Side-chain recognition between a minibinder and a GNAT family N-acetyltransferase

The target is a GNAT family N-acetyltransferase from Actinomycetes.

Target sequence: MEEQIWRLRRGGEVIGEIRVDSGDFPWLSGRFAARAGYAAVEPLFAEELALLEVIESGEEIDHDAWEAAYARIADEMELVAPDGRPVAGFLLHISGPDAWFRWSDVPSTEG

Starting minibinder sequence: SEELRLRIYIVQFKILLERLRRLVRRRKREGFRFSEEDVEALIRRYYEEAKGILPASLLTPELQRELYDGPARVAREALAE

A model of the two together, with the target as the first chain:
């Protein structure tokens, strides 16, 4: 069985796992398996998706609200690649058992 | 589902366009004068970023056209304010 397991980590604790089963560049998708520590952050993922759905409805809203909500996820957690290396940046959505994300590991250099 | 993910990808594109609108508005408030070369470079930059938002397999002809036309429209509207 070929597995790509990505891990969501908070404060050094793995709080969830993503079993990647498909990709469509630049996105990876898979099944999300929560661990005990996930419950504490689940509202953050619910909130950012809810804000995106409001924006999708066409209402004029403050996109800063979504960016602030997502910054909490990005600041508090790490996304860890199958090789054990945390990525430099990521955009991760979790809805129940489904996760989809993209990531970046471009060094902060002049080129 | 694929439909939910497509909706979220489209919203990410809308957020990108709002960032462009705010950038133009902010630079104008700061006194910056956009040349036509500045506008075209800005449109191209945001077009390239937009191409990275949607997976290619989910693009429709309408979305592909909007990846360029959206940034162009937003930038020029903000300049005209």
């Amino acid at each position: 069985m070929e597995e790509q397991i990505w891990r969501l980590r908070r404060g050094g604790e793995v709080i969830g796992e993503i079993r990647v089963d498909s990709g469509d560049f630049p996105w990876l998708s898979g099944r999300f398996a929560a661990r005990a520590g996930y419950a504490a952050v689940e509202p953050l993922f619910a909130e950012e998706l809810a804000l995106l759905e409001v924006i999708e409805s066409g209402e004029e809203i403050d996109h800063d609200a979504w960016e602030a909500a997502y910054a909490r996820i990005a600041d508090e957690m790490e996304l860890v690649a199958p090789d054990g290396r945390p990525v430099a940046g990521f955009l991760l959505h979790i809805s129940g058992p489904d996760a989809w994300f993209r990531w970046s590991d471009v060094p902060s250099t002049e080129g | 589902s694929e439909e939910l993910r497509l909706r979220i990808y489209i919203v990410q594109f809308k957020i990108l366009l709002e960032r462009l609108r705010r950038l133009v508005r902010r630079r104008k408030r700061e006194g910056f004068r956009f040349s036509e070369e500045d506008v075209e470079a800005l449109i191209r930059r945001y077009y390239e970023e937009a191409k990275g938002i949607l997976p290619a397999s989910l693009l429709t002809p309408e979305l592909q056209r909007e990846l360029y036309d959206g940034p162009a429209r937003v930038a020029r509207e903000a300049l005209a304010e």

Every structure here is predicted, and every binding outcome is inferred from those predictions rather than measured.

The first mutant, R5S, is predicted to bind more loosely than the starting design, which serves as the baseline. In the binder's first helix, R5 hydrogen-bonds to target S29 and lies against target W100. Serine is probably too short to do both, although the mutant yields no reliable structure of the complex to confirm this.

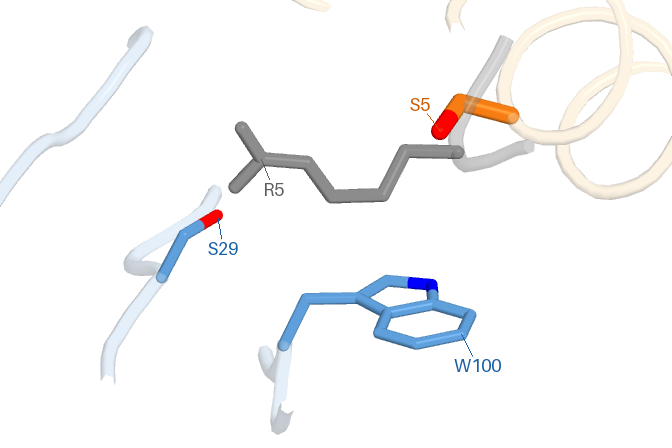
R5S beside target S29 and W100, with the old side chain in gray, the new one in orange and target residues in blue. The close-ups each come from a single predicted structure, whose polar contacts are dashed; a bond that most other predictions lack is treated as absent in the text.

Predicted binding after R7F/V11Y is worse than that of the baseline. Both positions lie in the first helix, where R7 forms a salt bridge with target E56 and V11 fits against target L52, I55 and E56. Phenylalanine removes the charge and tyrosine may crowd the valine's site, but the mutant's placement is uncertain and either could be responsible.

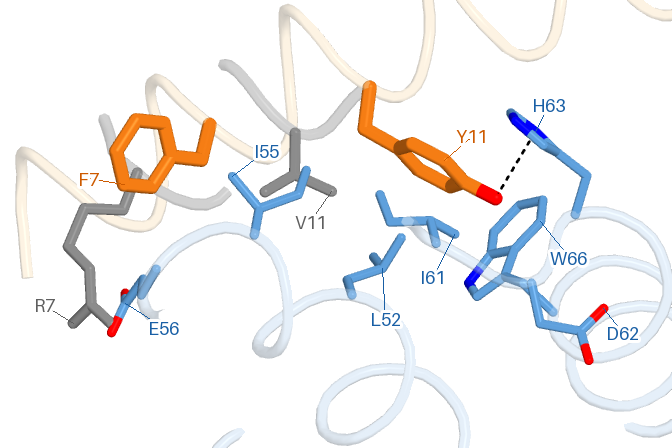
R7F/V11Y with the target surface around L52, I55, E56 and W66.

With L54F, modelled binding moves sharply upward, and this mutant becomes the baseline. Binder L54, in the loop after the second helix, has no consistent contact with the target, and the phenylalanine only grazes target F25, P26 and W27. Such light contact does not explain so large a gain. The ring may instead steady the binder's loop.

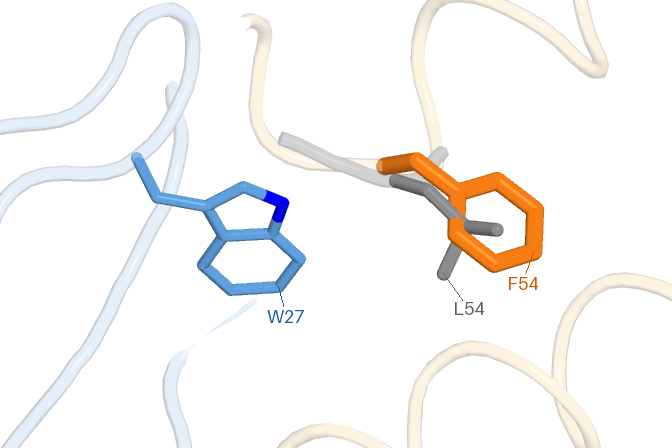
L54F beside target W27.

With R7N/I15T, the binder is expected to be a far looser partner. Asparagine cannot replace the salt bridge from binder R7 to target E56. Further along the first helix, I15 rests on target I55, H63 and W66, a patch likely to suit isoleucine better than the smaller, more polar threonine. No dependable complex emerges, and the two effects cannot be separated.

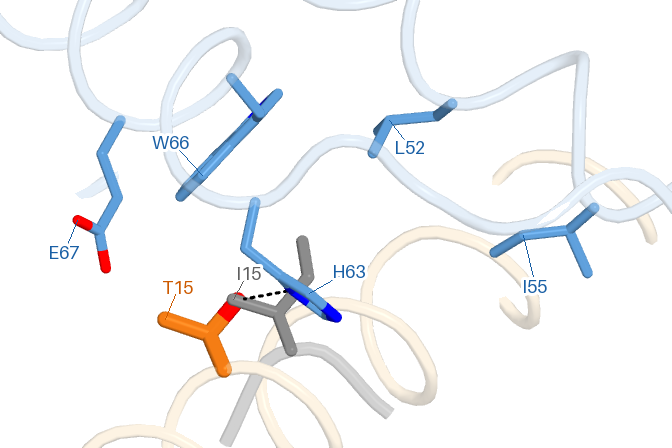
I15T among target L52, I55, H63, W66 and E67.

The I15W/R22Y mutant is predicted to bind far more loosely than the baseline. Tryptophan may be too bulky for the space that binder I15 occupies against target I55, H63 and W66. Tyrosine, later in the same helix, gives up the salt bridges from R22 to target D62 and D64. The model cannot place this mutant with confidence, so crowding remains conjecture.

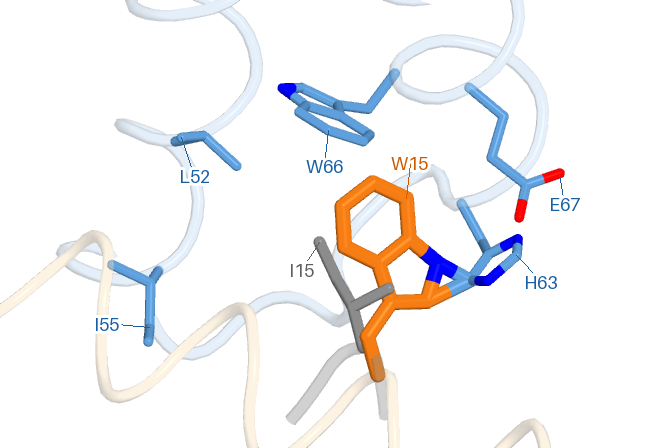
I15W among target L52, I55, H63, W66 and E67.

Computed binding after R5L/A56Q is far worse than that of the baseline. Leucine cannot reproduce the hydrogen bond from binder R5 to target S29. In the binder's loop, A56 uses its backbone to hydrogen-bond with target D24 and F25, a close approach that a long glutamine might disturb. The bound arrangement is unresolved, and neither substitution can be singled out.

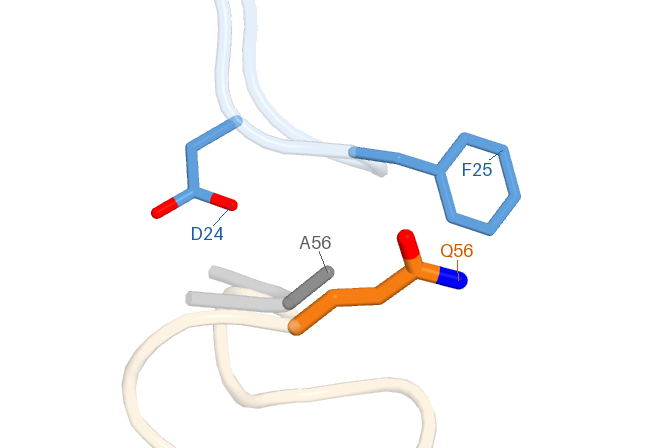
A56Q beside target D24 and F25.

After R22E/A56S, modelled binding moves upward, and both substitutions join the baseline. Binder S56 keeps the backbone bonds to target D24 and F25, and its small hydroxyl adds a hydrogen bond to the F25 backbone. Binder E22 trades the arginine's salt bridges for packing and a hydrogen bond with target H63, while binder E18 gains contact with target I61. Together these gains appear to outweigh the negative charge now close to target D64.

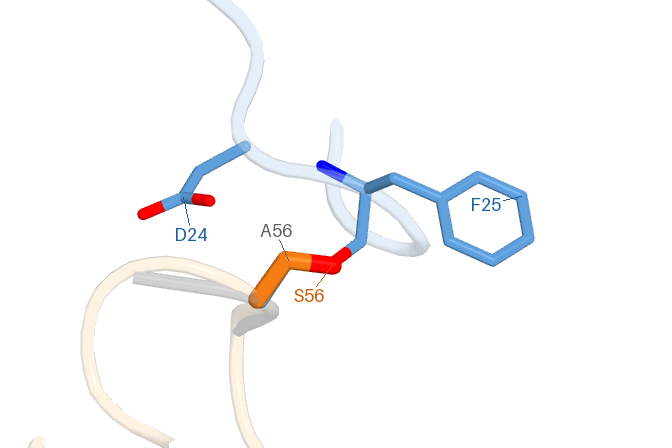
A56S beside target D24 and F25.

R5Y is expected to make the binder a far looser partner. The tyrosine still lies on target W100, but the hydrogen bond to target S29 is gone. Packing also changes along the helix: binder V11 and I15 lose target I55, while binder I8 gains target W100 and binder Q12 gains target L91. As with serine and leucine, the result suggests that this position needs arginine's combination of length and a polar tip.

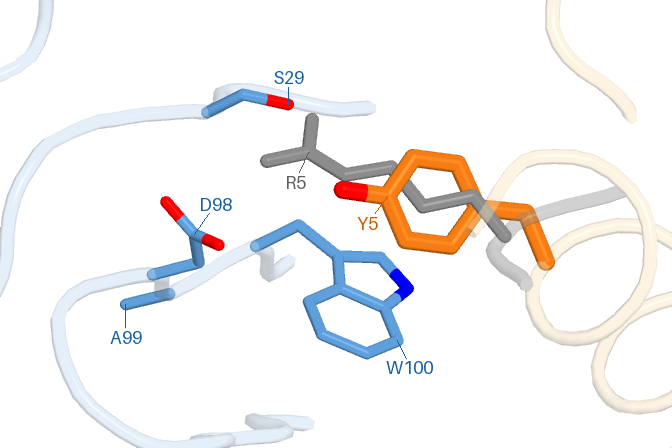
R5Y among target S29, D98, A99 and W100.

The V11A/I53L mutant is predicted to bind more tightly and becomes the baseline. Binder A11 still touches target L52 and I55, though no longer E56, and L53 in the binder's second helix retains the backbone hydrogen bond to target W27. Binder L4 now reaches target E53, and binder I10 and K14 reach target I55, while binder I15 and E18 lose target I55 and I61, respectively. The smaller alanine may let the helix settle differently, but its effect is not isolated from that of I53L.

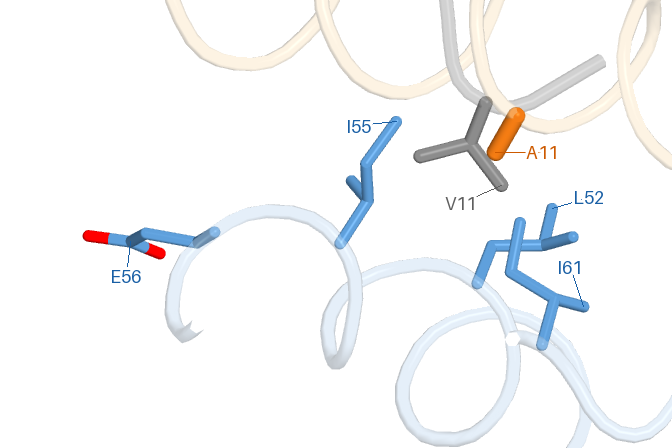
V11A among target L52, I55, E56 and I61.

Predicted binding after R27M is worse than that of the baseline. Near the end of the binder's first helix, R27 donates a hydrogen bond to the backbone of target G111, the last residue of the chain shown. Methionine has no side-chain donor and makes no lasting contact, so even this peripheral polar interaction seems to contribute.

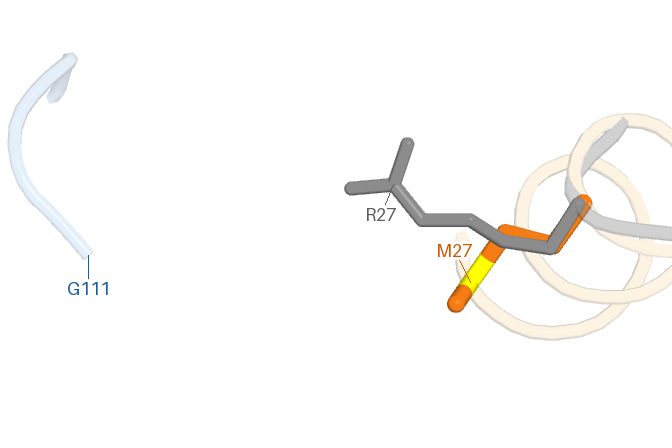
R27M beside target G111.

With Y9I/K14M, both in the first helix, modelled binding moves steeply downward. Binder Y9 lies against target W27 and W100, whereas isoleucine only brushes W27, and binder Q12 also loses target W66. M14 preserves the lysine's packing on target I55 and I61. The contacts therefore point toward the missing aromatic ring, though the loss of the lysine's charge may matter too.

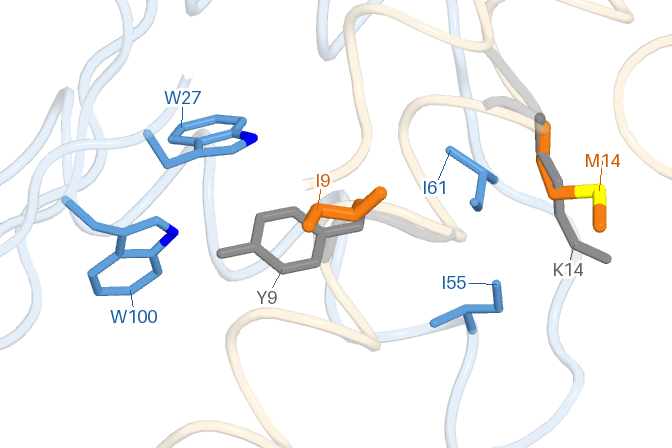
Y9I/K14M with target W27, I55, I61 and W100.

If Y9V/A11L is introduced, the target is expected to find the binder a far looser partner. Valine is unlikely to span target W27 and W100 as binder Y9 does, and leucine adds bulk where binder A11 meets target L52 and I55. Either would agree with earlier mutants, but there is no trustworthy complex in which to check.

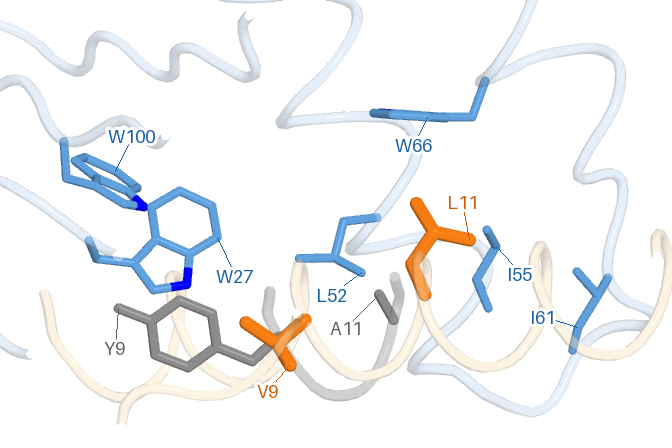
Y9V/A11L with the target surface around W27, L52, I55 and W100.

The I8M mutant is predicted to bind far more loosely. In the first helix, I8 nestles among target L49, L52 and H93. With methionine the binder shifts position, so that M8 meets target W6, A81, D83 and W103, and binder L4 and R7 lose target E53 and E56, respectively. Hydrophobic character alone seems insufficient, and the original site may need isoleucine's compact, branched shape.

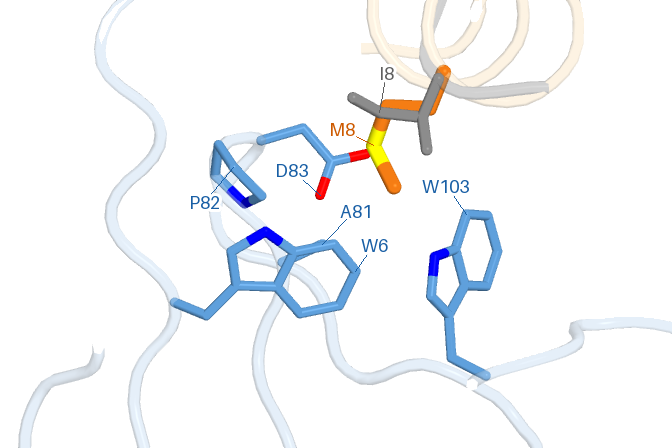
I8M near target W6, A81, D83 and W103, with the old binder superimposed on the new pose.

Computed binding after R7E is worse than that of the baseline. Binder E7 touches target E53 and I55 and hydrogen-bonds to the I55 backbone, but the salt bridge to target E56 is lost. Binder K14 and E22 also stop packing against target I55 and H63, respectively. This acidic stretch of the target probably prefers a positive neighbor, consistent with the mutants carrying R7F and R7N.

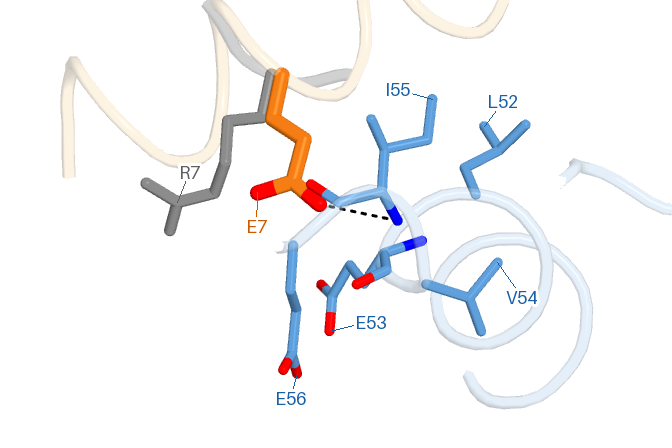
R7E beside the target segment from L52 to E56.

After L4N/I8G, modelled binding falls far below the baseline. Early in the first helix, L4 rests on target E53, whereas asparagine only skims target E56. Glycine vacates the site among target L49, L52 and H93, keeping just a trace of contact with L52, and may also destabilize the helix. Binder Y9 loses target W100, and new contacts from binder L23 and R45 to target G111 evidently do not compensate.

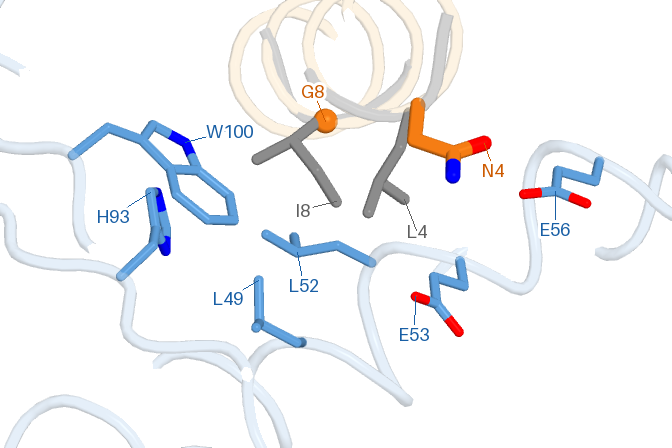
L4N/I8G with target L49, L52, E53, E56, H93 and W100.

I8K/Q12W is expected to make the binder a far looser partner. Lysine brings a charge to the largely nonpolar site of binder I8. One helical turn along, tryptophan demands more room where binder Q12 meets target L52 and W66. Charge burial and crowding are both plausible causes, but the model settles on no convincing complex.

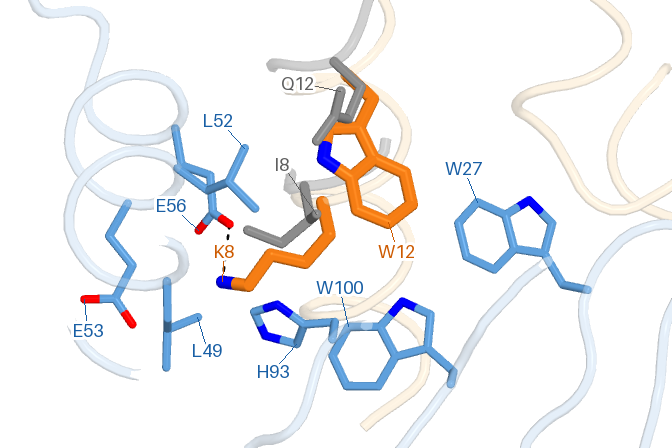
I8K/Q12W with the target surface around W27, L49, L52, H93 and W100.

The I10R mutant is predicted to bind more tightly, and the substitution is kept. In the first helix, I10 lies against target I55, whereas arginine makes only glancing contact with target E56. Around it, binder R7 moves its salt bridge from target E56 to E53, binder A11 gains target E56, and binder K14 hydrogen-bonds to the target I55 backbone, while binder I15 loses target I61. The benefit may come from this rearrangement and from extra positive charge near an acidic surface.

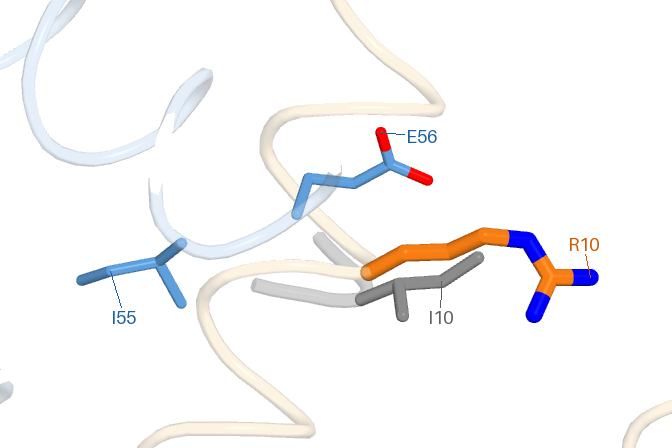
I10R beside target I55 and E56.

The best design overall carries I10R/V11A/R22E/I53L/L54F/A56S. It is predicted to bind far better than the starting design, and its interface is modelled with confidence.

Final sequence: SEELRLRIYRAQFKILLERLRELVRRRKREGFRFSEEDVEALIRRYYEEAKGLFPSSLLTPELQRELYDGPARVAREALAE

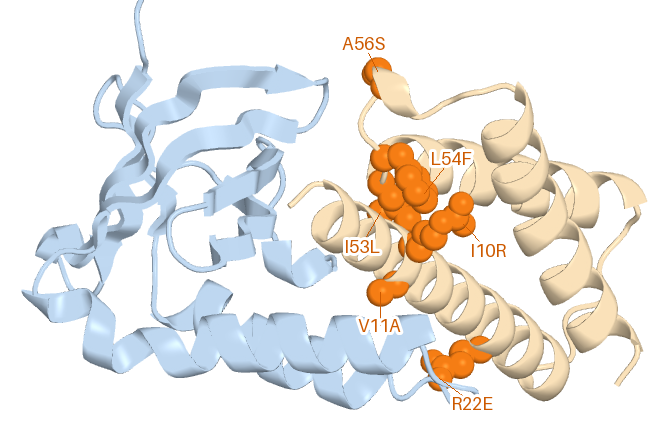
The final complex, with the target in pale blue, the binder in pale orange and side chains that differ from the start as orange spheres.

The predictions favor a binder whose first helix fits closely against the target's nonpolar and aromatic residues. Binder I8 supplies a branched side chain for target L49, L52, H93 and W100, and binder R5 both covers W100 and reaches target S29. Evidence from paired substitutions also supports an aromatic Y9 against target W27 and W100, a small A11 against target L52 and I55, and a medium-sized, nonpolar I15 against target H63 and W66.

Around this core, the predictions favor arginine at binder positions 7 and 10, near target E53 and E56, and at position 27. The binder's loop does best with phenylalanine at 54, despite its sparse contacts, and with a small residue at 56 whose backbone can meet target D24 and F25. Serine there is favored together with glutamate at 22, facing target H63. The changes to avoid are replacing binder R5 or I8, even with residues that can still pack, and reversing the charge at 7. Shrinking Y9 or adding bulk at 11, 12 or 15 is probably unfavorable as well.